The starting design was a nanobody of 124 residues, set against a helical surface of a TPR repeat protein from Verrucomicrobiota. Every structure and outcome here was computed, and none came from an experiment.

The target: MESKMEFYELGNEALAVGELEKARFYYEKSVECDPSYFEGWQALAMAYYKLGEYEKAVNANKKAIELRPNDSMVWTSLSLAYIRMGNKIEAEKASLRARILSWKNKS

The starting design: QVQLQESGGGLVQPGGSLRLSCAASGFTSDVFVMSWVRQAPGEGREWVSGIAGSSRITDYADSVKGRFTIARDNVKNTLYLLMDSLKSDDTAVYYCAKQEIIDDPDGPPQIESWGQGTQVTVSS

We number residues sequentially along each chain, without an antibody scheme. The binder's CDR1 and CDR2 loops gathered around target K88 and E92, while CDR3 reached target I83, R84, S95 and R99. The framework joined in too, with V37, R45, W47 and W114 surrounding target W103.

## A52F and S54N

We begin in CDR2, where binder A52 rested on target E92, and S54 touched target K88 and hydrogen-bonded to E92. The predicted binding outlook for A52F with S54N was positive, and this became the best design so far.

The new ring spanned target E92, K93 and L96, and N54 kept the hydrogen bonds. Nearby, binder D30 gained a salt bridge to target K88. Burying more of the helix probably helped, although this mutant could not separate the two mutations.

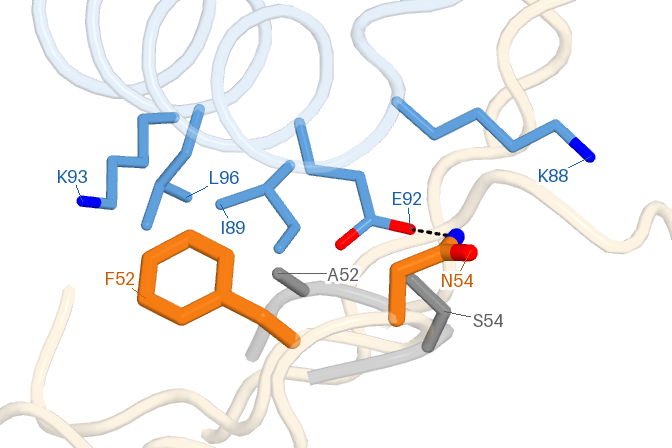
A52F and S54N beside target K88, E92, K93 and L96, with old side chains gray, new ones orange and target residues blue. Only one of the repeated predictions is pictured each time, with dashes for its possible hydrogen bonds; some don't hold up in repeat predictions, and the text doesn't count them.

## I101N

Binder I101 lay against target I83, E92 and S95. In the calculations, I101N appeared to compromise binding severely, and it was dropped. No reliable pose emerged, but a polar amide was presumably a poor substitute for hydrocarbon next to target I83.

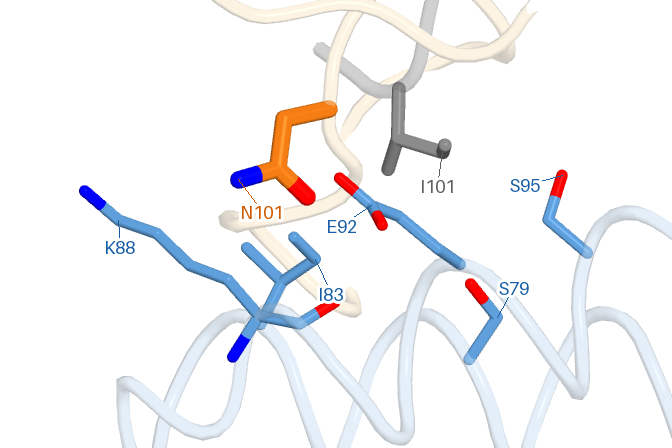
I101N laid onto the earlier pose, near target I83, E92 and S95.

## D30G, V31L, S35R and E112V

Binder D30 and E112 formed salt bridges with target K88 and R99, respectively. V31 touched target I83, K88 and E92, and S35 grazed target L96 and W103. Swapping in all four mutations left a far weaker predicted binder, with no dependable pose. Removing both bridging carboxylates was one plausible cause.

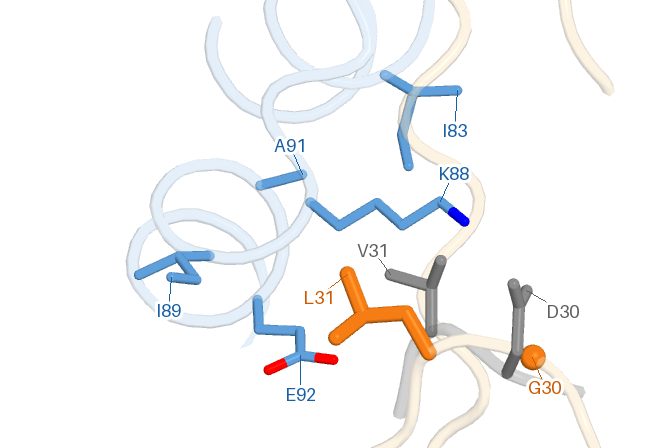
D30G and V31L overlaid on the earlier pose, with target I83, K88 and E92.

## D30K and F32L

Here the binder's charge facing target K88 was reversed, and F32, whose backbone bonded to target E92, became leucine. The pair's modelled effect on binding was unfavorable.

L32 kept the backbone bond, but K30 found no stable partner, and binder N54 lost its hydrogen bonds to target E92. Repulsion between the lysines may have unsettled this corner.

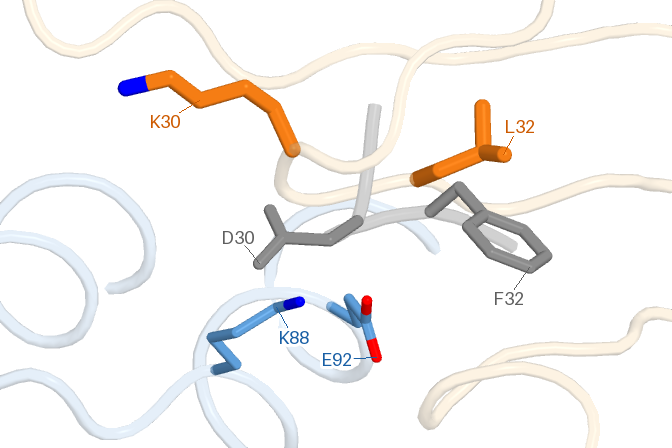
D30K and F32L with target K88 and E92.

## F32V and S55D

Binder F32 held target E92 through its backbone, and S55 leaned on target I89. For the F32V and S55D mutant, computed binding strength shrank sharply. Without a trustworthy pose, we can only suspect that a charge beside the nonpolar I89, or a smaller residue supporting CDR1, was costly.

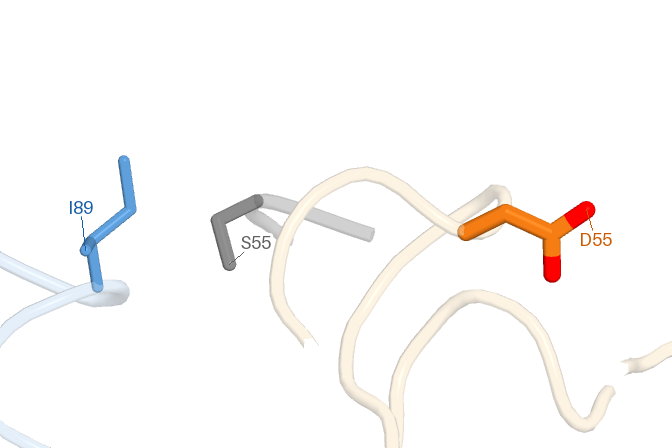
S55D placed on the earlier pose, next to target I89.

## F52T, G53K, P109L and Q110N

Binder F52 covered target E92, K93 and L96, and G53 made a backbone bond to E92. In CDR3, P109 touched target L80, while Q110 bonded to target S95 and lay against R99. Relative to the best design so far, these mutations made the predicted interaction weaker.

K53 preserved the backbone bond, but T52 no longer reached target K93, L109 had no lasting contact, and N110 only brushed target T76. The shorter side chains at 52 and 110 probably covered too little.

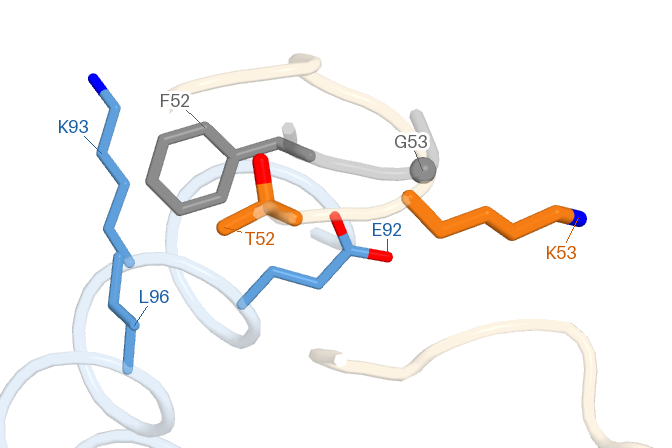
F52T and G53K against target E92, K93 and L96.

## F32K, G53R, N54E and S55F

Binder F32, G53 and N54 all hydrogen-bonded to target E92, with S55 against target I89. With all four replaced, the computed outlook for binding was strongly negative. The pose was unresolved, though E54 would have put a like charge beside target E92, where a hydrogen-bond donor had been.

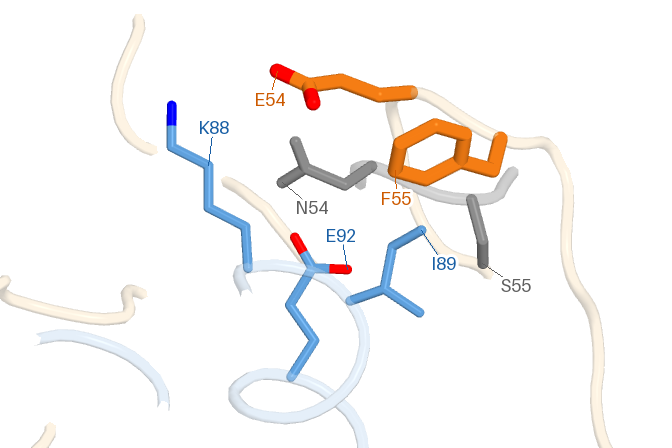
N54E and S55F superimposed on the earlier pose, near target K88, I89 and E92.

## V33W

Binder V33 nestled against target E92 and L96. According to the modelling, V33W alone appeared to damage binding badly, leaving no credible pose. Tryptophan was probably too large for a site so close to the helix.

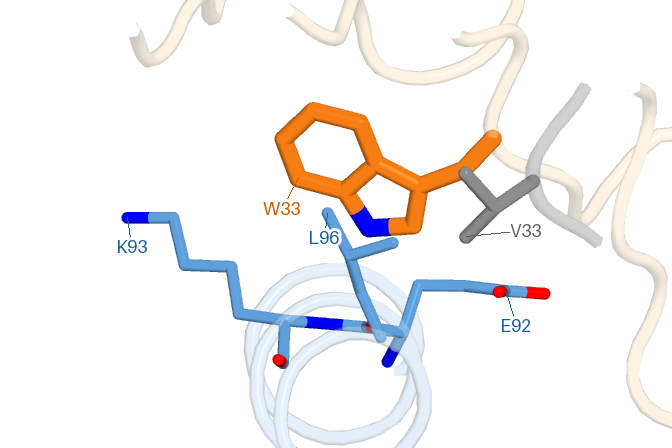
V33W with target E92, K93 and L96.

## D30E, V33D, G53F and N54L

Binder D30 paired with target K88, while V33, G53 and N54 all met target E92. Bringing in these four mutations was predicted to leave a much weaker binder. Its placement was uncertain, but an acid at 33 could have repelled E92, and a leucine side chain at 54 could not hydrogen-bond to it.

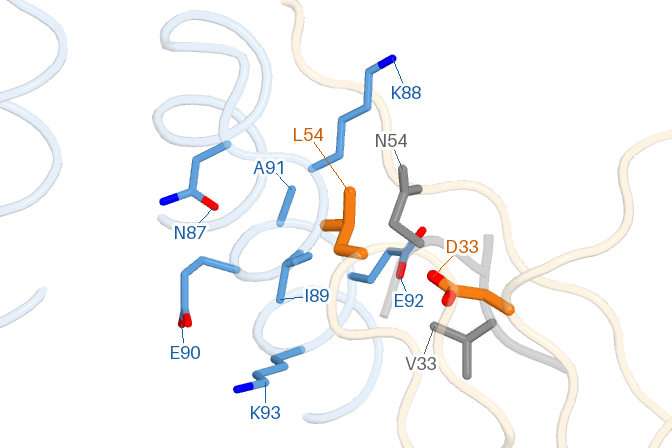
V33D and N54L set on the earlier pose, along target N87 through K93.

## F32I, S35V, F52V and N54P

Binder F32 and N54 bonded to target E92, F52 lay across the same helix, and S35 skimmed target L96 and W103. This combination was highly unfavorable for predicted binding and gave no settled pose. Proline lacks a backbone NH to donate, and valine has less reach than phenylalanine, so either might have contributed.

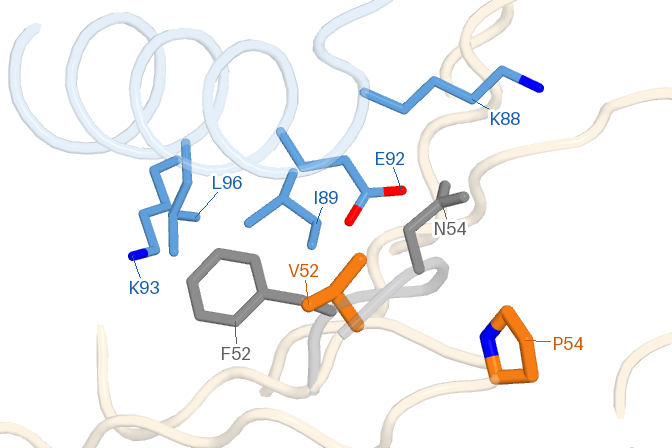
F52V and N54P laid over the earlier pose, with target K88, E92, K93 and L96.

## V31R and Q110E

Binder V31 sat among target I83, K88 and E92, and Q110 met target S95 and R99. For the V31R and Q110E mutant, expected binding strength fell steeply. There was no reliable structure to inspect, but a long, positive arginine may have fitted poorly beside target K88.

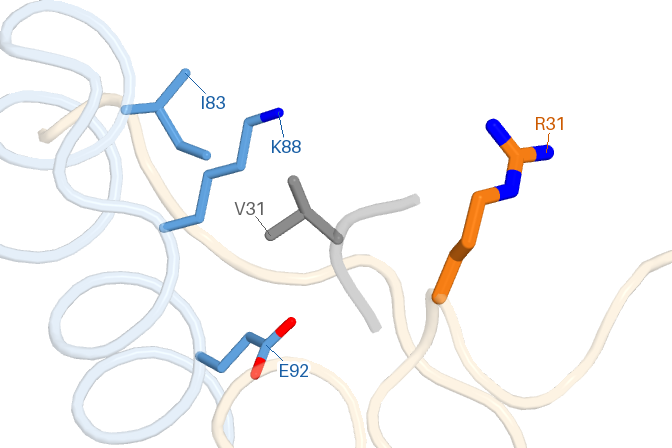
V31R overlaid on the earlier pose, among target I83, K88 and E92.

## F52L and P105A

Binder F52 spanned target E92, K93 and L96, whereas P105 hardly reached target R84. Compared with the best design so far, F52L with P105A made the modelled interaction neither stronger nor weaker, and the pair was not kept.

L52 touched only target E92, A105 had no steady partner, and binder S35 gained contact with target W103. These contacts did not readily explain why losing the ring was tolerated.

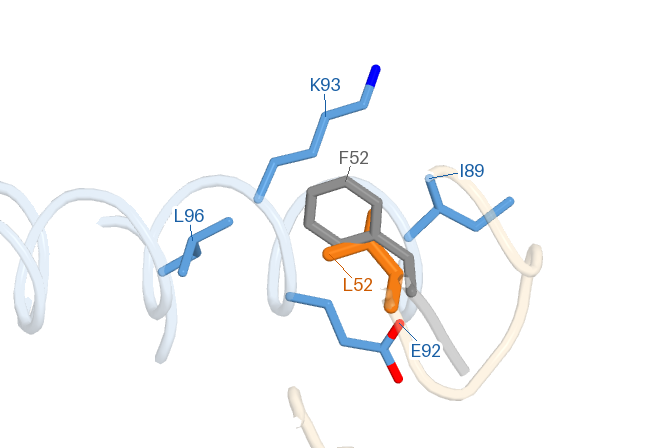
F52L near target I89, E92, K93 and L96.

## N54S

This mutation restored the original serine where binder N54 touched target K88 and hydrogen-bonded to E92. The predicted binding outlook was positive, so the best design so far now differed from the start only by A52F.

Serine kept the hydrogen bonds, and binder P109 gained contact with target T76. The contacts offered no clear cause, but the result pointed to F52 as the source of the earlier gain.

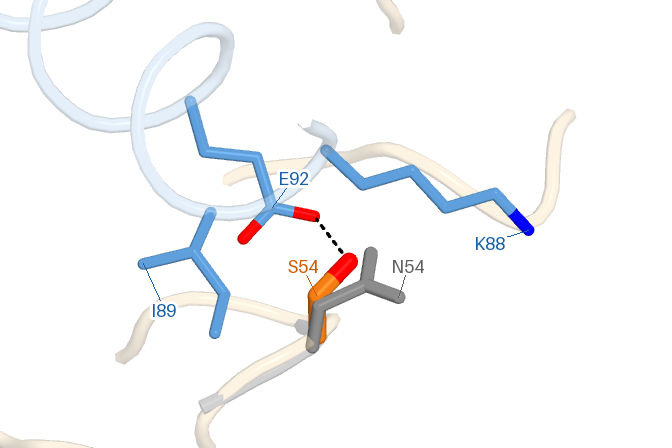
N54S beside target K88, I89 and E92.

## F52W and Q110H

Binder F52, over target E92, K93 and L96, received a larger ring, and Q110, at target S95 and R99, became histidine. By the calculations, the pair appeared to undermine binding greatly. No convincing pose remained; tryptophan may have overfilled its site, though histidine could also have been responsible.

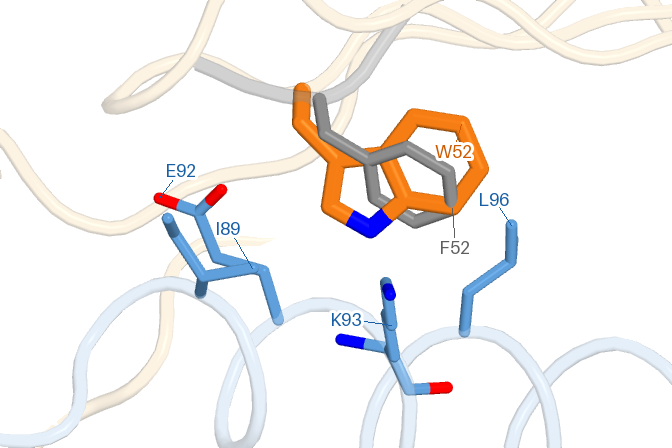
F52W with target I89, E92, K93 and L96.

## F52P and S54T

Binder F52 and S54 both met target E92, one by packing and the other by hydrogen bonds. Swapping in F52P and S54T left a far weaker binder in the prediction, with no secure placement. Proline removed the aromatic surface and, together with the branched threonine, may have distorted CDR2.

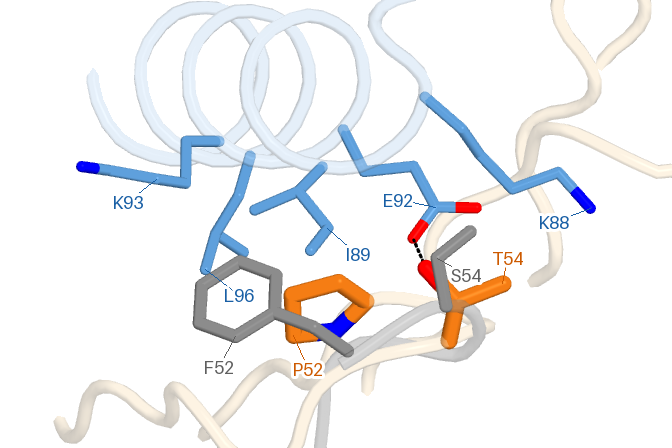
F52P and S54T near target K88, E92, K93 and L96.

## F52A and Q110I

This mutant took the binder's ring away from target E92, K93 and L96, and its glutamine away from target S95 and R99. The computed effect on binding was very unfavorable.

A52 reached only target E92, and I110 only target T76. Binder W47 also lost target L96, and G53 lost its bond to E92. Both loops seemed to have given up coverage of the helix.

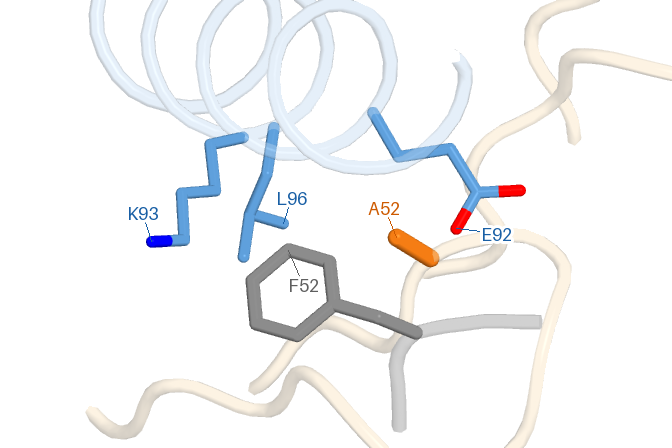
F52A facing target E92, K93 and L96.

## F32Y, G53K, Q99T and Q110F

Binder F32 and G53 made backbone bonds to target E92, while binder Q99 and Q110 each hydrogen-bonded to target S95 and touched target R99. For this mutant, predicted binding strength grew, and all four mutations entered the best design so far.

Y32 and K53 retained the backbone bonds, and T99 still touched target R99. F110 spread across target T76, S79, S95, A98 and R99. That broad packing plausibly outweighed the lost hydrogen bonds, perhaps with the smaller T99 making room, but no mutant isolated it.

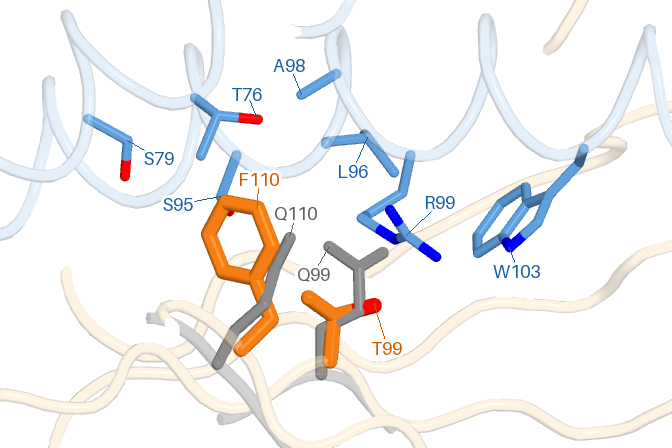
Q99T and Q110F among target T76, S79, S95, A98 and R99.

## F52A

Now binder F52, still across target E92, K93 and L96, was changed alone. Relative to the best design so far, F52A made the predicted interaction much weaker, so phenylalanine stayed.

Alanine kept only the contact with target E92, and binder W47 again lost target L96. This was direct evidence for the ring, which probably both covered the helix and helped seat neighboring residues.

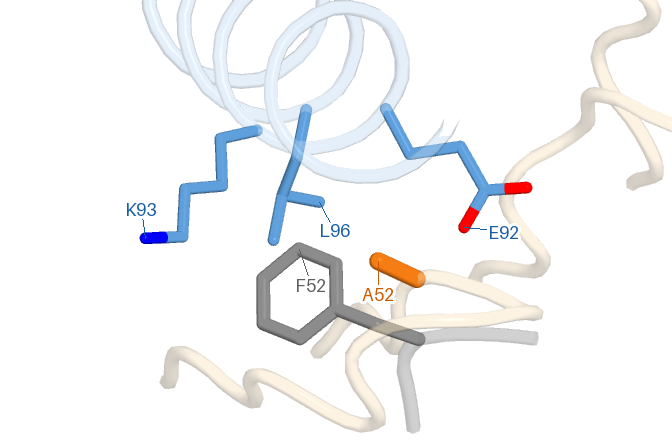
F52A alongside target E92, K93 and L96.

## S54N and R56G

Binder S54 touched target K88 and I89 and hydrogen-bonded to E92, while R56 had no consistent target contact. The modelled binding outlook for S54N with R56G was positive, and both were kept.

N54 retained the hydrogen bonds and traded packing on target I89 for E92; G56 made no steady contact. Since serine had beaten asparagine earlier, the contacts did not explain the gain. Glycine may have relaxed the loop, or the intervening mutations may have changed what suited position 54.

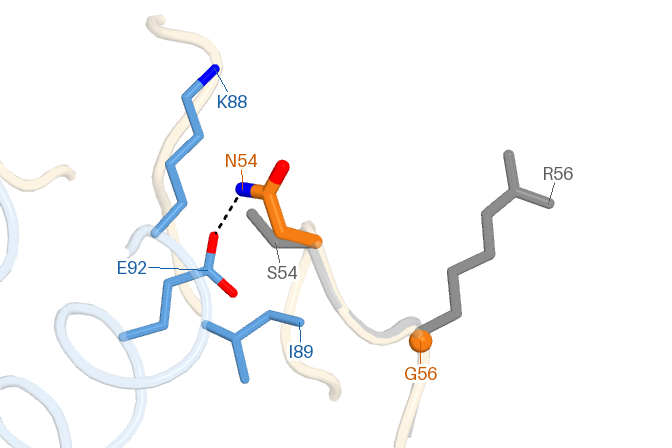
S54N and R56G near target K88, I89 and E92.

## What this target wants

That last mutant was the overall best, with far better predicted binding than the start and a confidently modelled interface. It carried F32Y, A52F, G53K, S54N, R56G, Q99T and Q110F.

Its sequence: QVQLQESGGGLVQPGGSLRLSCAASGFTSDVYVMSWVRQAPGEGREWVSGIFKNSGITDYADSVKGRFTIARDNVKNTLYLLMDSLKSDDTAVYYCAKTEIIDDPDGPPFIESWGQGTQVTVSS

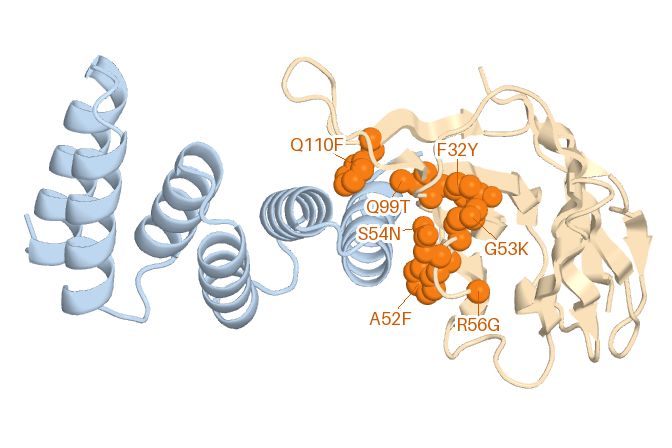
The whole final complex, with the target pale blue, the binder pale orange and side chains that differ from the start as orange spheres.

The predictions favored phenylalanine at binder position 52, over target K93 and L96, although leucine was tolerated in one pairing. They also favored a design with phenylalanine at 110, reaching from target T76 to R99. Around target E92, they favored backbone hydrogen bonds from binder 32, 53 and 54, with serine or asparagine at 54.

The preferred designs kept compact nonpolar side chains at binder 31, 33 and 101, and the framework cradle around target W103. They also kept acids at binder 30, 103 and 112, facing target K88, R84 and R99.

The clearest things to avoid, each tested alone, were alanine at binder 52, tryptophan at 33 and asparagine at 101. More tentatively, because those mutations came in groups, the predictions discouraged positive charges at binder 30 or 31, beside target K88, and negative ones at 33, 54 or 55, near target E92 and I89.